# Sequence Swaps in a Nanobody Directed at Ribosomal Protein uL23

The target was the large ribosomal subunit protein uL23, possibly a single domain of it: MDAKINYPVISEKAVNMIETQNKITFIVTKDATKPEVKKAVEDRYKVKVEKVNMLRDMNGRKKAIVKLTKEFKASELASKIGMI

The starting design was a nanobody, numbered here sequentially along the chain rather than by an antibody scheme: EVQLVESGGGLVQAGGFLRLSCELRGSIDGPVPVAWFRQAPGKEREFVAGMLYVAKYAEFVKGRFTISRDNAKSTVYLQMSSLKPEDTAIYFCARGDPVGPGWEVEDFAYWGRGTQVTVSS

Folding the sequences together gives this model.
Amino acid sequence: MDAKINYPVISEKAVNMIETQNKITFIVTKDATKPEVKKAVEDRYKVKVEKVNMLRDMNGRKKAIVKLTKEFKASELASKIGMI
Amino acid sequence: EVQLVESGGGLVQAGGFLRLSCELRGSIDGPVPVAWFRQAPGKEREFVAGMLYVAKYAEFVKGRFTISRDNAKSTVYLQMSSLKPEDTAIYFCARGDPVGPGWEVEDFAYWGRGTQVTVSS
């Protein structure tokens, strides 16, 4: 509630992106912006973010697809936080 | 407003089993990590098992315990089997931040009061 990031998403597509594209998907607050999500992820997990893509699902939830820089493996982060 | 209520502890003989329950009150939107920790006399609180999407277990568990959840009852369980005297401890249920960094005591802000498990030989 105090953070812009609500929780990580696990679906077949989201898991594929972790392994193939170094991307982790989060549900974020509806007012979250790309720079805010980038800062929140970098600060919380001590990683660097290459880019953030935003979209809404049909339920109105805002998703952020967060790509990490090459120095950081999304699969390692996902395992640490209990996604995989 | 977040409240965790543990139950199911008790006295059991070695080789026996117990099921601990943790009722989660004051839910949030989306998945929430829940973990069981334990504290034996004179020792620090240690991780036993936790679950966000995938169950995680401390190595000493060695397949003897299973964490599960029943969303309809807002309850998380720890099924304990093949219990040993060294499993004697107060068992705590804890709730973390869904985007928290790990499974350490420091990662959990909400704790139950604990339930005593005593395993006699």
């Amino acid at each position: 509630m105090d953070a812009k990031i609500n929780y990580p998403v696990i679906s077949e597509k989201a898991v594929n992106m972790i392994e193939t594209q170094n991307k982790i998907t989060f549900i974020v607050t509806k007012d979250a912006t790309k720079p805010e999500v980038k800062k929140a992820v970098e600060d919380r997990y001590k990683v660097k973010v290459e880019k953030v893509n935003m979209l809404r699902d049909m339920n109105g939830r805002k998703k952020a697809i967060v790509k990490l820089t090459k120095e950081f493996k999304a699969s390692e982060l996902a395992s640490k936080i209990g996604m995989i | 407003e977040v409240q965790l209520v543990e139950s199911g502890g008790g006295l059991v003989q070695a080789g026996g089993f117990l099921r601990l329950s943790c009722e989660l009150r004051g839910s949030i939107d989306g998945p929430v990590p829940v973990a069981w920790f334990r504290q034996a006399p004179g020792k620090e609180r240690e991780f036993v098992a936790g679950m966000l999407y995938v169950a995680k277990y401390a190595e000493f568990v060695k397949g003897r315990f299973t964490i599960s959840r029943d969303n309809a009852k807002s309850t998380v369980y720890l099924q304990m089997s093949s219990l040993k005297p060294e499993d004697t401890a107060i068992y705590f249920c804890a709730r973390g931040d869904p985007v928290g960094p790990g499974w350490e005591v420091e990662d959990f802000a909400y704790w139950g009061r604990g339930t005593q498990v005593t395993v006699s030989s």

All structures and all changes in binding were computed with a structure prediction model; nothing was measured in the laboratory.

## 1. P101F

The first swap, P101F, replaced a proline in CDR3 with phenylalanine. It was predicted to render the binder neither more nor less potent at binding uL23, and the starting design remained the incumbent. Neither version was placed on the target with any confidence, so there were no contacts to compare. Phenylalanine offers a larger, aromatic surface than proline, but without a reliable placement the model could not show what that surface would meet.

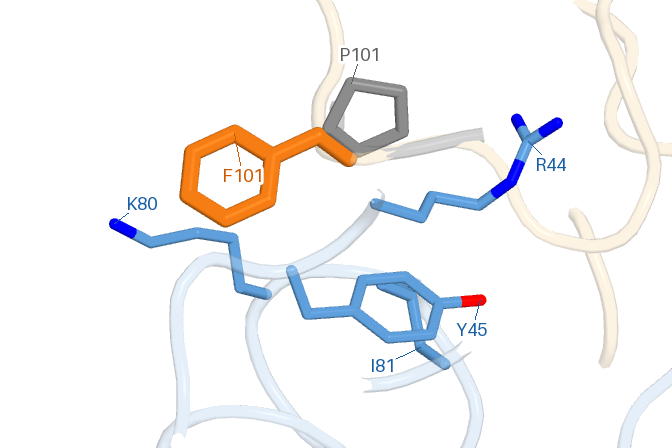
Close-up of P101F, with the old side chain in gray, the new one in orange and the target's Arg44, Tyr45, Lys80 and Ile81 in blue. Only one of the repeated predictions is pictured each time, with dashes for its possible hydrogen bonds; some don't hold up in repeat predictions, and the text doesn't count them.

## 2. V99T + G100S

Two neighbouring CDR3 residues were exchanged together, V99T + G100S. Against the target, the pair was predicted to make for a better binder, and it became the incumbent. The starting design had no dependable placement; this one did. The binder's Thr99 rested against the target's Ile5, hydrogen-bonded to Arg44, and made further hydrogen bonds through its own backbone to Arg44 and Tyr45. Ser100 made only slight contact with Arg44, Tyr45 and Ile81. Threonine can hydrogen-bond through its side chain where valine cannot, which may have helped, but the swaps were not tested apart.

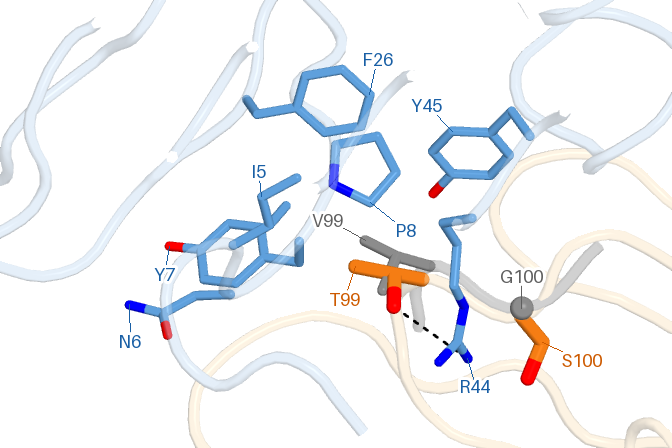
Close-up of V99T and G100S, with the target's Ile5, Asn6, Tyr7, Pro8, Phe26, Arg44 and Tyr45.

## 3. Y53F

Y53F altered a CDR2 residue of the new incumbent. Once it was introduced, the interaction between the binder and uL23 was predicted to weaken, and the swap was not kept. Tyr53 had hydrogen-bonded to the backbone of the target's Pro8 while lying against Pro8, Ile10 and Met83. Phe53 kept only the packing on Ile10 and the backbone pairing with Gly82. The neighbouring Val54 also lost its packing on Gly82. Phenylalanine is tyrosine without the hydroxyl, so the loss of that polar group probably accounts for the missing hydrogen bond.

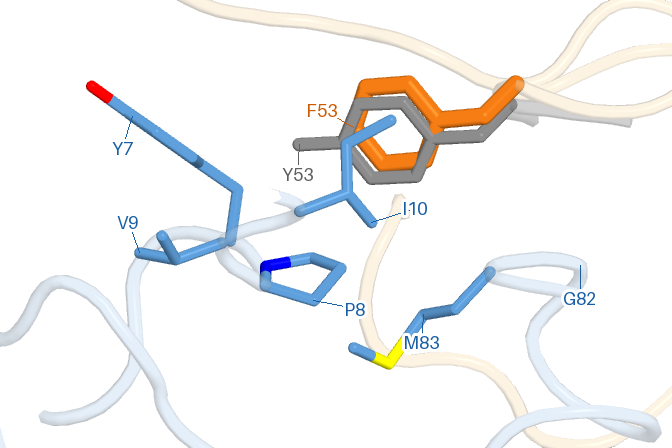
Close-up of Y53F, with the target's Tyr7, Pro8, Val9, Ile10, Gly82 and Met83.

## 4. D29N + L52S

The next design joined a CDR1 swap to a CDR2 swap, D29N + L52S. The pair was predicted to render the binder far less potent at binding uL23, and the incumbent stood. Asp29 had made no lasting contact with the target, whereas Leu52 had packed against Gly82. With both swaps in place, the model no longer settled on a credible complex. Serine is smaller and more polar than leucine, so it probably supplied too little hydrophobic surface at position 52, although D29N was not tested separately.

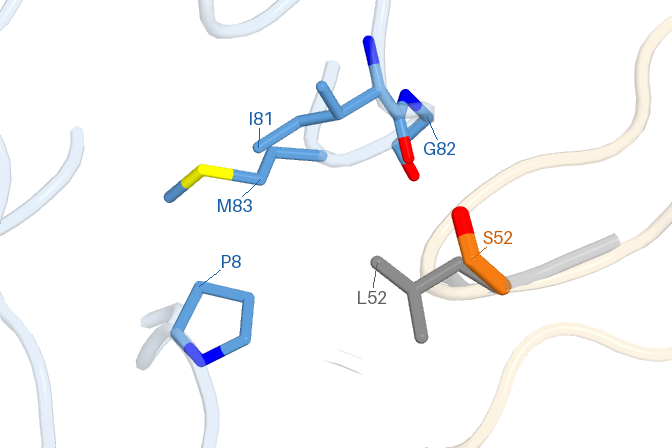
Close-up of L52S, the variant laid onto the earlier design's pose, with the target's Pro8, Ile81, Gly82 and Met83.

## 5. D29S + Y53F

Here Y53F returned in the company of another CDR1 swap, D29S. Against the target, the pair was predicted to make for a worse binder, and it was set aside. Ser29 only grazed the target's Tyr7. Phe53 again lacked the hydrogen bond to Pro8, though it kept its packing on Ile10 and Met83 and its backbone pairing with Gly82. Leu52 gained contact with Ile81, while Lys56 lost a hydrogen bond to Ser79. Since Y53F had also weakened the prediction alone, the missing tyrosine hydroxyl is a likely contributor.

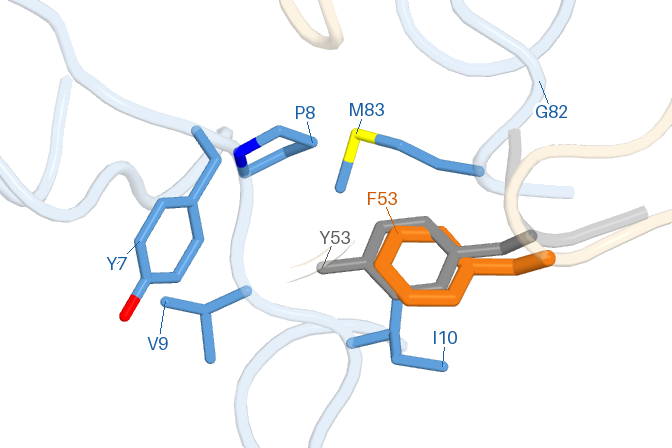
Close-up of Y53F, with the target's Tyr7, Pro8, Val9, Ile10, Gly82 and Met83.

## 6. P33R

P33R placed an arginine in CDR1. Once it was introduced, the interaction between the binder and uL23 was predicted to strengthen, and the design became the incumbent. Pro33 had made no lasting contact with the target; Arg33 hydrogen-bonded to the backbone of Ile81. The gain came despite the loss of a salt bridge between the binder's Asp97 and the target's Arg44. The long, polar arginine side chain could plausibly reach a backbone group that proline could not engage.

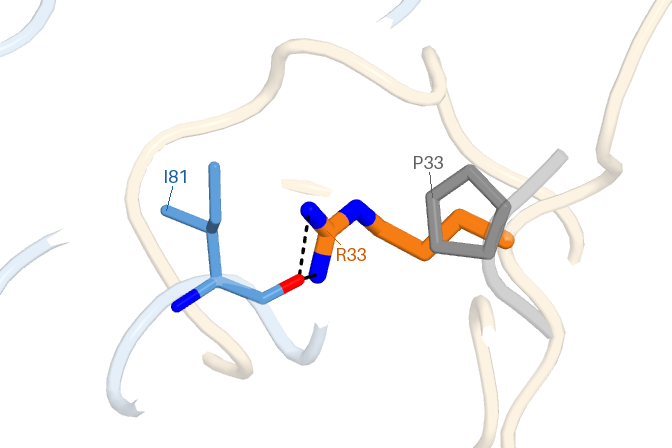
Close-up of P33R, with the target's Ile81.

## 7. T99R + P101F

Two CDR3 positions were changed at once, T99R + P101F. The pair was predicted to render the binder far less potent at binding uL23, and the incumbent was retained. Thr99 had packed against the target's Ile5 and Arg44 and hydrogen-bonded to Arg44 and Tyr45, the latter through its backbone; Pro101 had lain against Tyr45. No trustworthy placement survived the swaps. Arginine at position 99 would bring a second positive charge close to the target's Arg44, a probable source of repulsion, but the share due to P101F is unknown.

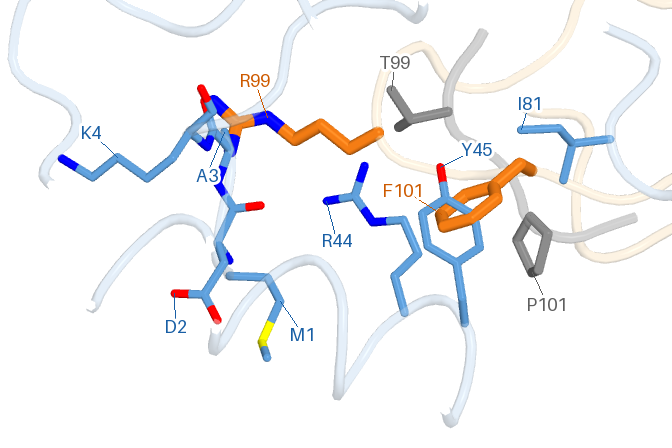
Close-up of T99R and P101F, the variant laid onto the earlier design's pose, with the target's Met1, Asp2, Ala3, Lys4, Arg44, Tyr45 and Ile81.

## 8. P31F + L52P

P31F in CDR1 was combined with L52P in CDR2. Against the target, the pair was predicted to make for a much worse binder, and neither swap was carried forward. In the incumbent, Pro31 packed on the target's Tyr7 and Leu52 on Gly82. The variant gave no reliable complex in which to follow either contact. Proline is more rigid than leucine and may have disturbed the CDR2 loop, but the design cannot separate that effect from the bulkier Phe31.

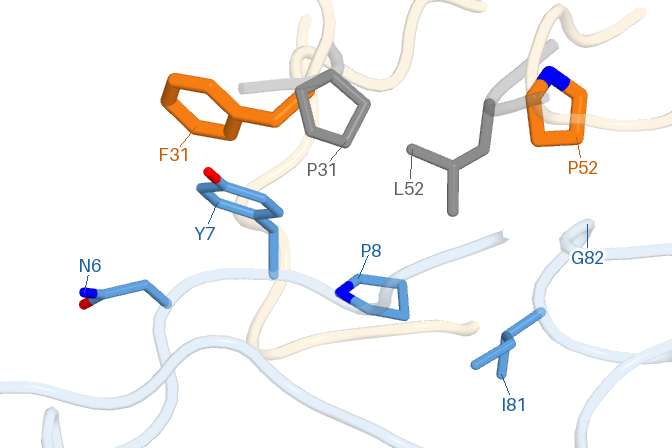
Close-up of P31F and L52P, the variant laid onto the earlier design's pose, with the target's Asn6, Tyr7, Pro8, Ile81 and Gly82.

## 9. L52I + Y53E

Both swaps in L52I + Y53E fell in CDR2. Once they were introduced, the interaction between the binder and uL23 was predicted to weaken severely, and the incumbent was unchanged. Leu52 had packed on Gly82, and Tyr53 had combined its hydrogen bond to Pro8 with packing on Pro8, Ile10 and Met83. The model proposed no dependable arrangement for the variant. Isoleucine remains hydrophobic, whereas glutamate puts a negative charge among largely nonpolar neighbours, so Y53E seems the likelier cause, though this was not isolated.

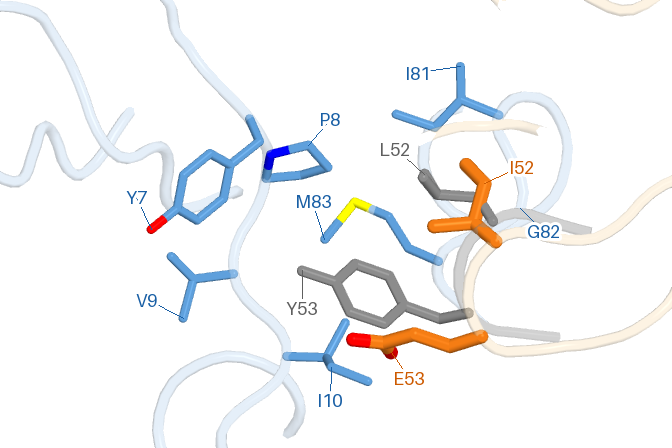
Close-up of L52I and Y53E, the variant laid onto the earlier design's pose, with the target's Tyr7, Pro8, Val9, Ile10, Ile81, Gly82 and Met83.

## 10. K56S + S100V

K56S in CDR2 was paired with S100V in CDR3. The two were predicted to render the binder less potent at binding uL23, and they were not adopted. Lys56 had lightly touched the target's Ser79, Lys80 and Gly82; Ser56 had no lasting contact. Val100 made only a marginal contact with Arg44. Leu52 gained packing on Pro8 and Ile81, and Pro101 on Lys80, but Trp103 lost its hydrogen bond to the backbone of Lys80. The shorter serine probably could not reach as lysine had, yet the gains and losses together do not fully explain the result.

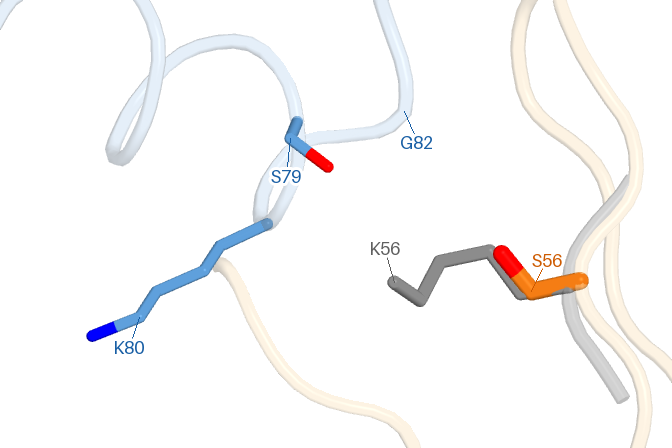
Close-up of K56S, with the target's Ser79, Lys80 and Gly82.

## 11. K56R + T99R

This design introduced two arginines, K56R in CDR2 and T99R in CDR3. Against the target, it was predicted to be a much worse binder, and the incumbent held. The light contacts of Lys56 and the packing and hydrogen bonds of Thr99 could no longer be traced, because the model found no convincing complex. K56R preserves the positive charge, while T99R adds one near the target's Arg44. Charge repulsion at position 99 is therefore the more plausible explanation, but remains an inference from a paired change.

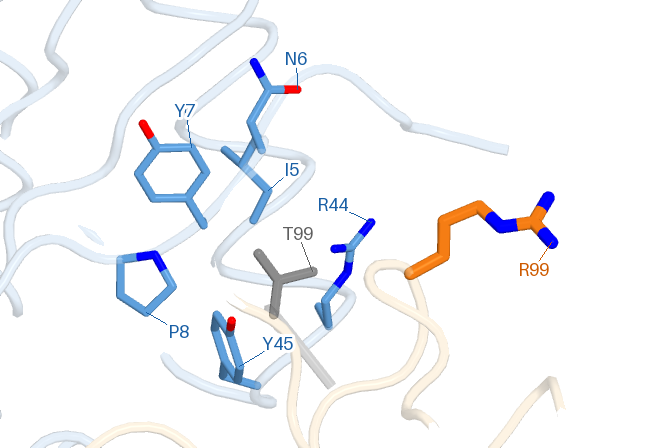
Close-up of T99R, the variant laid onto the earlier design's pose, with the target's Ile5, Asn6, Tyr7, Pro8, Arg44 and Tyr45.

## 12. D29Y + D97Y

Two aspartates gave way to tyrosine, D29Y in CDR1 and D97Y in CDR3. Once the swaps were introduced, the interaction between the binder and uL23 was predicted to persist essentially unaltered, and the incumbent was kept. Asp29 had brushed the target's Tyr7, a contact Tyr29 did not maintain. Asp97 had lightly touched Asn6 and Arg44; Tyr97 packed on Met1 instead, and Pro101 gained packing on Arg44. The new nonpolar contacts may have offset the loss of two weak ones.

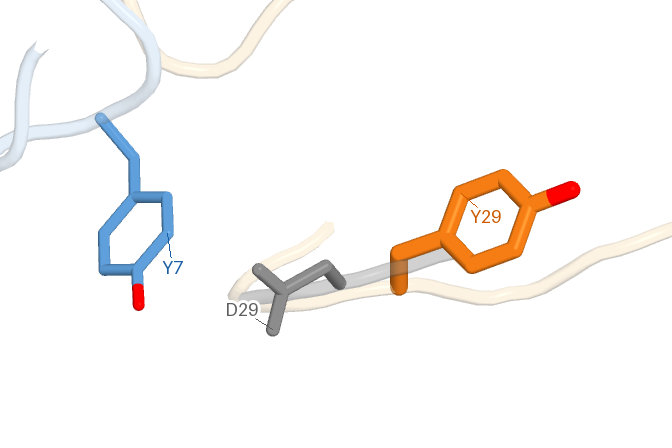
Close-up of D29Y, with the target's Tyr7.

## 13. P31Q + T99Q

P31Q in CDR1 was joined to T99Q in CDR3, giving glutamine at both positions. The pair was predicted to render the binder far less potent at binding uL23, and it was rejected. Pro31 had packed on the target's Tyr7, and Thr99 had contacted Ile5, Arg44 and Tyr45. Neither set of contacts could be followed in a credible placement. Glutamine can hydrogen-bond but is larger than threonine, so polarity alone was perhaps not enough at position 99; P31Q may have contributed as well.

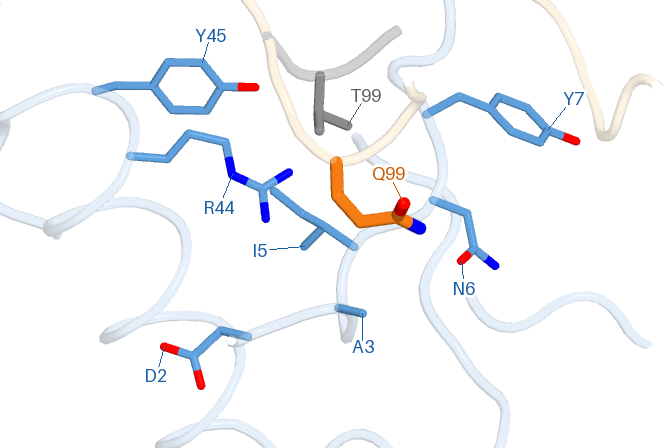
Close-up of T99Q, the variant laid onto the earlier design's pose, with the target's Asp2, Ala3, Ile5, Asn6, Tyr7, Arg44 and Tyr45.

## 14. V54Y

V54Y was a single swap in CDR2. Against the target, it was predicted to make for a worse binder, and valine stayed in the incumbent. Val54 had paired with Gly82 through its backbone and packed on Gly82, Met83 and Ile84. Tyr54 preserved the backbone pairing and the contacts with Met83 and Ile84 but lost the packing on Gly82. Tyrosine's greater bulk may have suited this close-packed strand of contacts less well than compact valine.

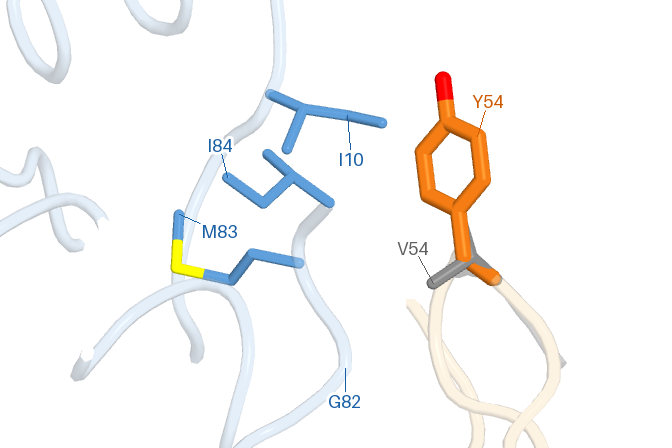
Close-up of V54Y, with the target's Ile10, Gly82, Met83 and Ile84.

## 15. L52F + G96A

L52F in CDR2 was made together with G96A in CDR3. Once both were introduced, the interaction between the binder and uL23 was predicted to strengthen, and the design became the incumbent. Leu52 had packed on Gly82 alone; Phe52 packed on Pro8, Gly82 and Met83. Tyr53 also gained contact with Val9. Position 96 made no lasting contact with the target before or after. The broader aromatic surface of phenylalanine probably helped, although G96A was never tested separately.

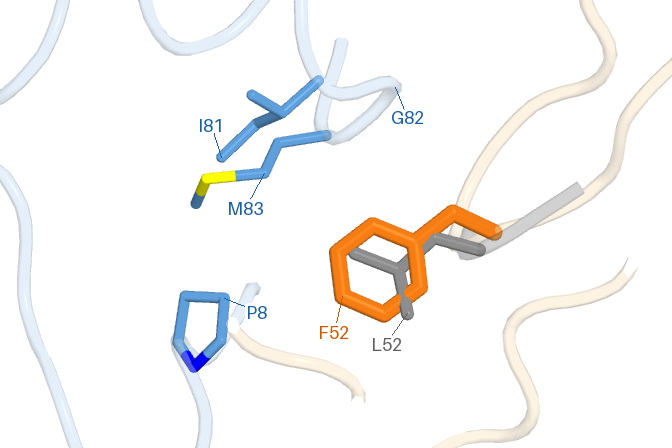
Close-up of L52F, with the target's Pro8, Ile81, Gly82 and Met83.

## 16. P98V + P101F

Two CDR3 prolines were replaced, P98V + P101F. The pair was predicted to render the binder far less potent at binding uL23, and the incumbent was left in place. Pro98 had packed on the target's Tyr7 and Pro101 on Tyr45, but the variant yielded no dependable complex. Both replacements are hydrophobic, so lost hydrophobicity is an unlikely explanation. Proline's rigidity may have helped to hold the loop in shape, though the contacts do not establish this.

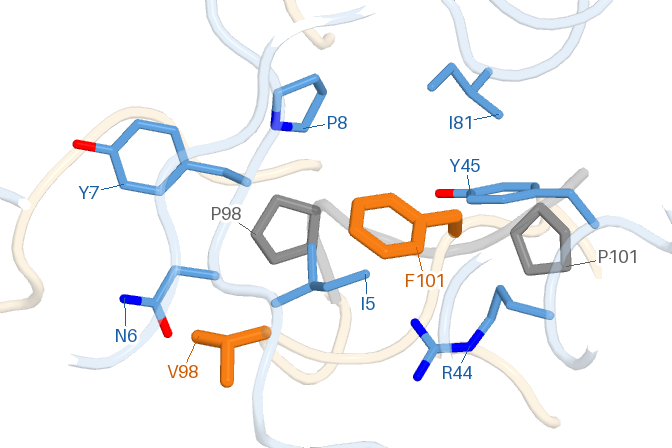
Close-up of P98V and P101F, with the target's Ile5, Asn6, Tyr7, Pro8, Arg44, Tyr45 and Ile81.

## The best design and what the target favors

The best design overall was the one that introduced L52F + G96A, which also carried V99T, G100S and P33R. It was predicted to bind far better than the starting design, in a confidently modelled complex: EVQLVESGGGLVQAGGFLRLSCELRGSIDGPVRVAWFRQAPGKEREFVAGMFYVAKYAEFVKGRFTISRDNAKSTVYLQMSSLKPEDTAIYFCARADPTSPGWEVEDFAYWGRGTQVTVSS

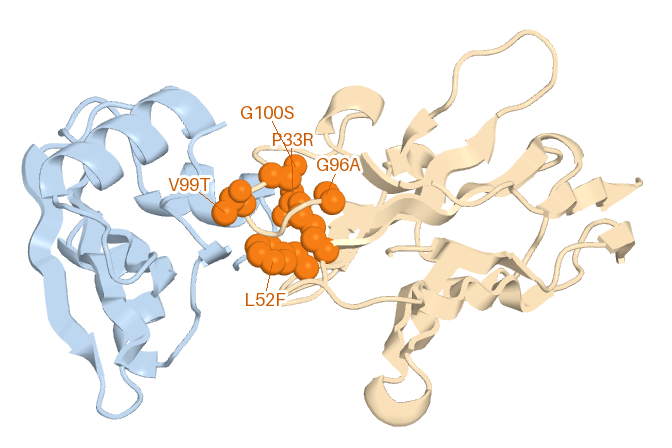
The whole final complex, with the target in pale blue, the binder in pale orange and the side chains that differ from the start as orange spheres.

The predictions favor a binder whose CDR2 lies against the target's Pro8 to Ile10 and Gly82 to Ile84. Position 53 wants tyrosine, which combines an aromatic face with a hydroxyl; phenylalanine fared worse both times it was tried, and glutamate failed in a paired change. Position 52 appears to want a large hydrophobic side chain. Phenylalanine accompanied an improvement, while serine, proline and isoleucine appeared in failed pairs. At position 54, compact valine was preferred to tyrosine.

In CDR1, arginine at position 33 is the clearest single gain, through its hydrogen bond to the backbone of Ile81. In CDR3, threonine at position 99 suits the surroundings of Ile5, Arg44 and Tyr45. Arginine and glutamine there are best avoided, with the caution that both were tested only alongside other swaps.

Prolines 31, 98 and 101 pack on Tyr7 or Tyr45 and are safer kept, though none was tested alone in a confidently placed complex. Lysine at position 56 and Trp103 add hydrogen bonds to the backbones of Ser79 and Lys80; replacing the lysine is a doubtful choice, not a proven fault. Positions 29 and 97 appear more tolerant, since changing both to tyrosine made little predicted difference.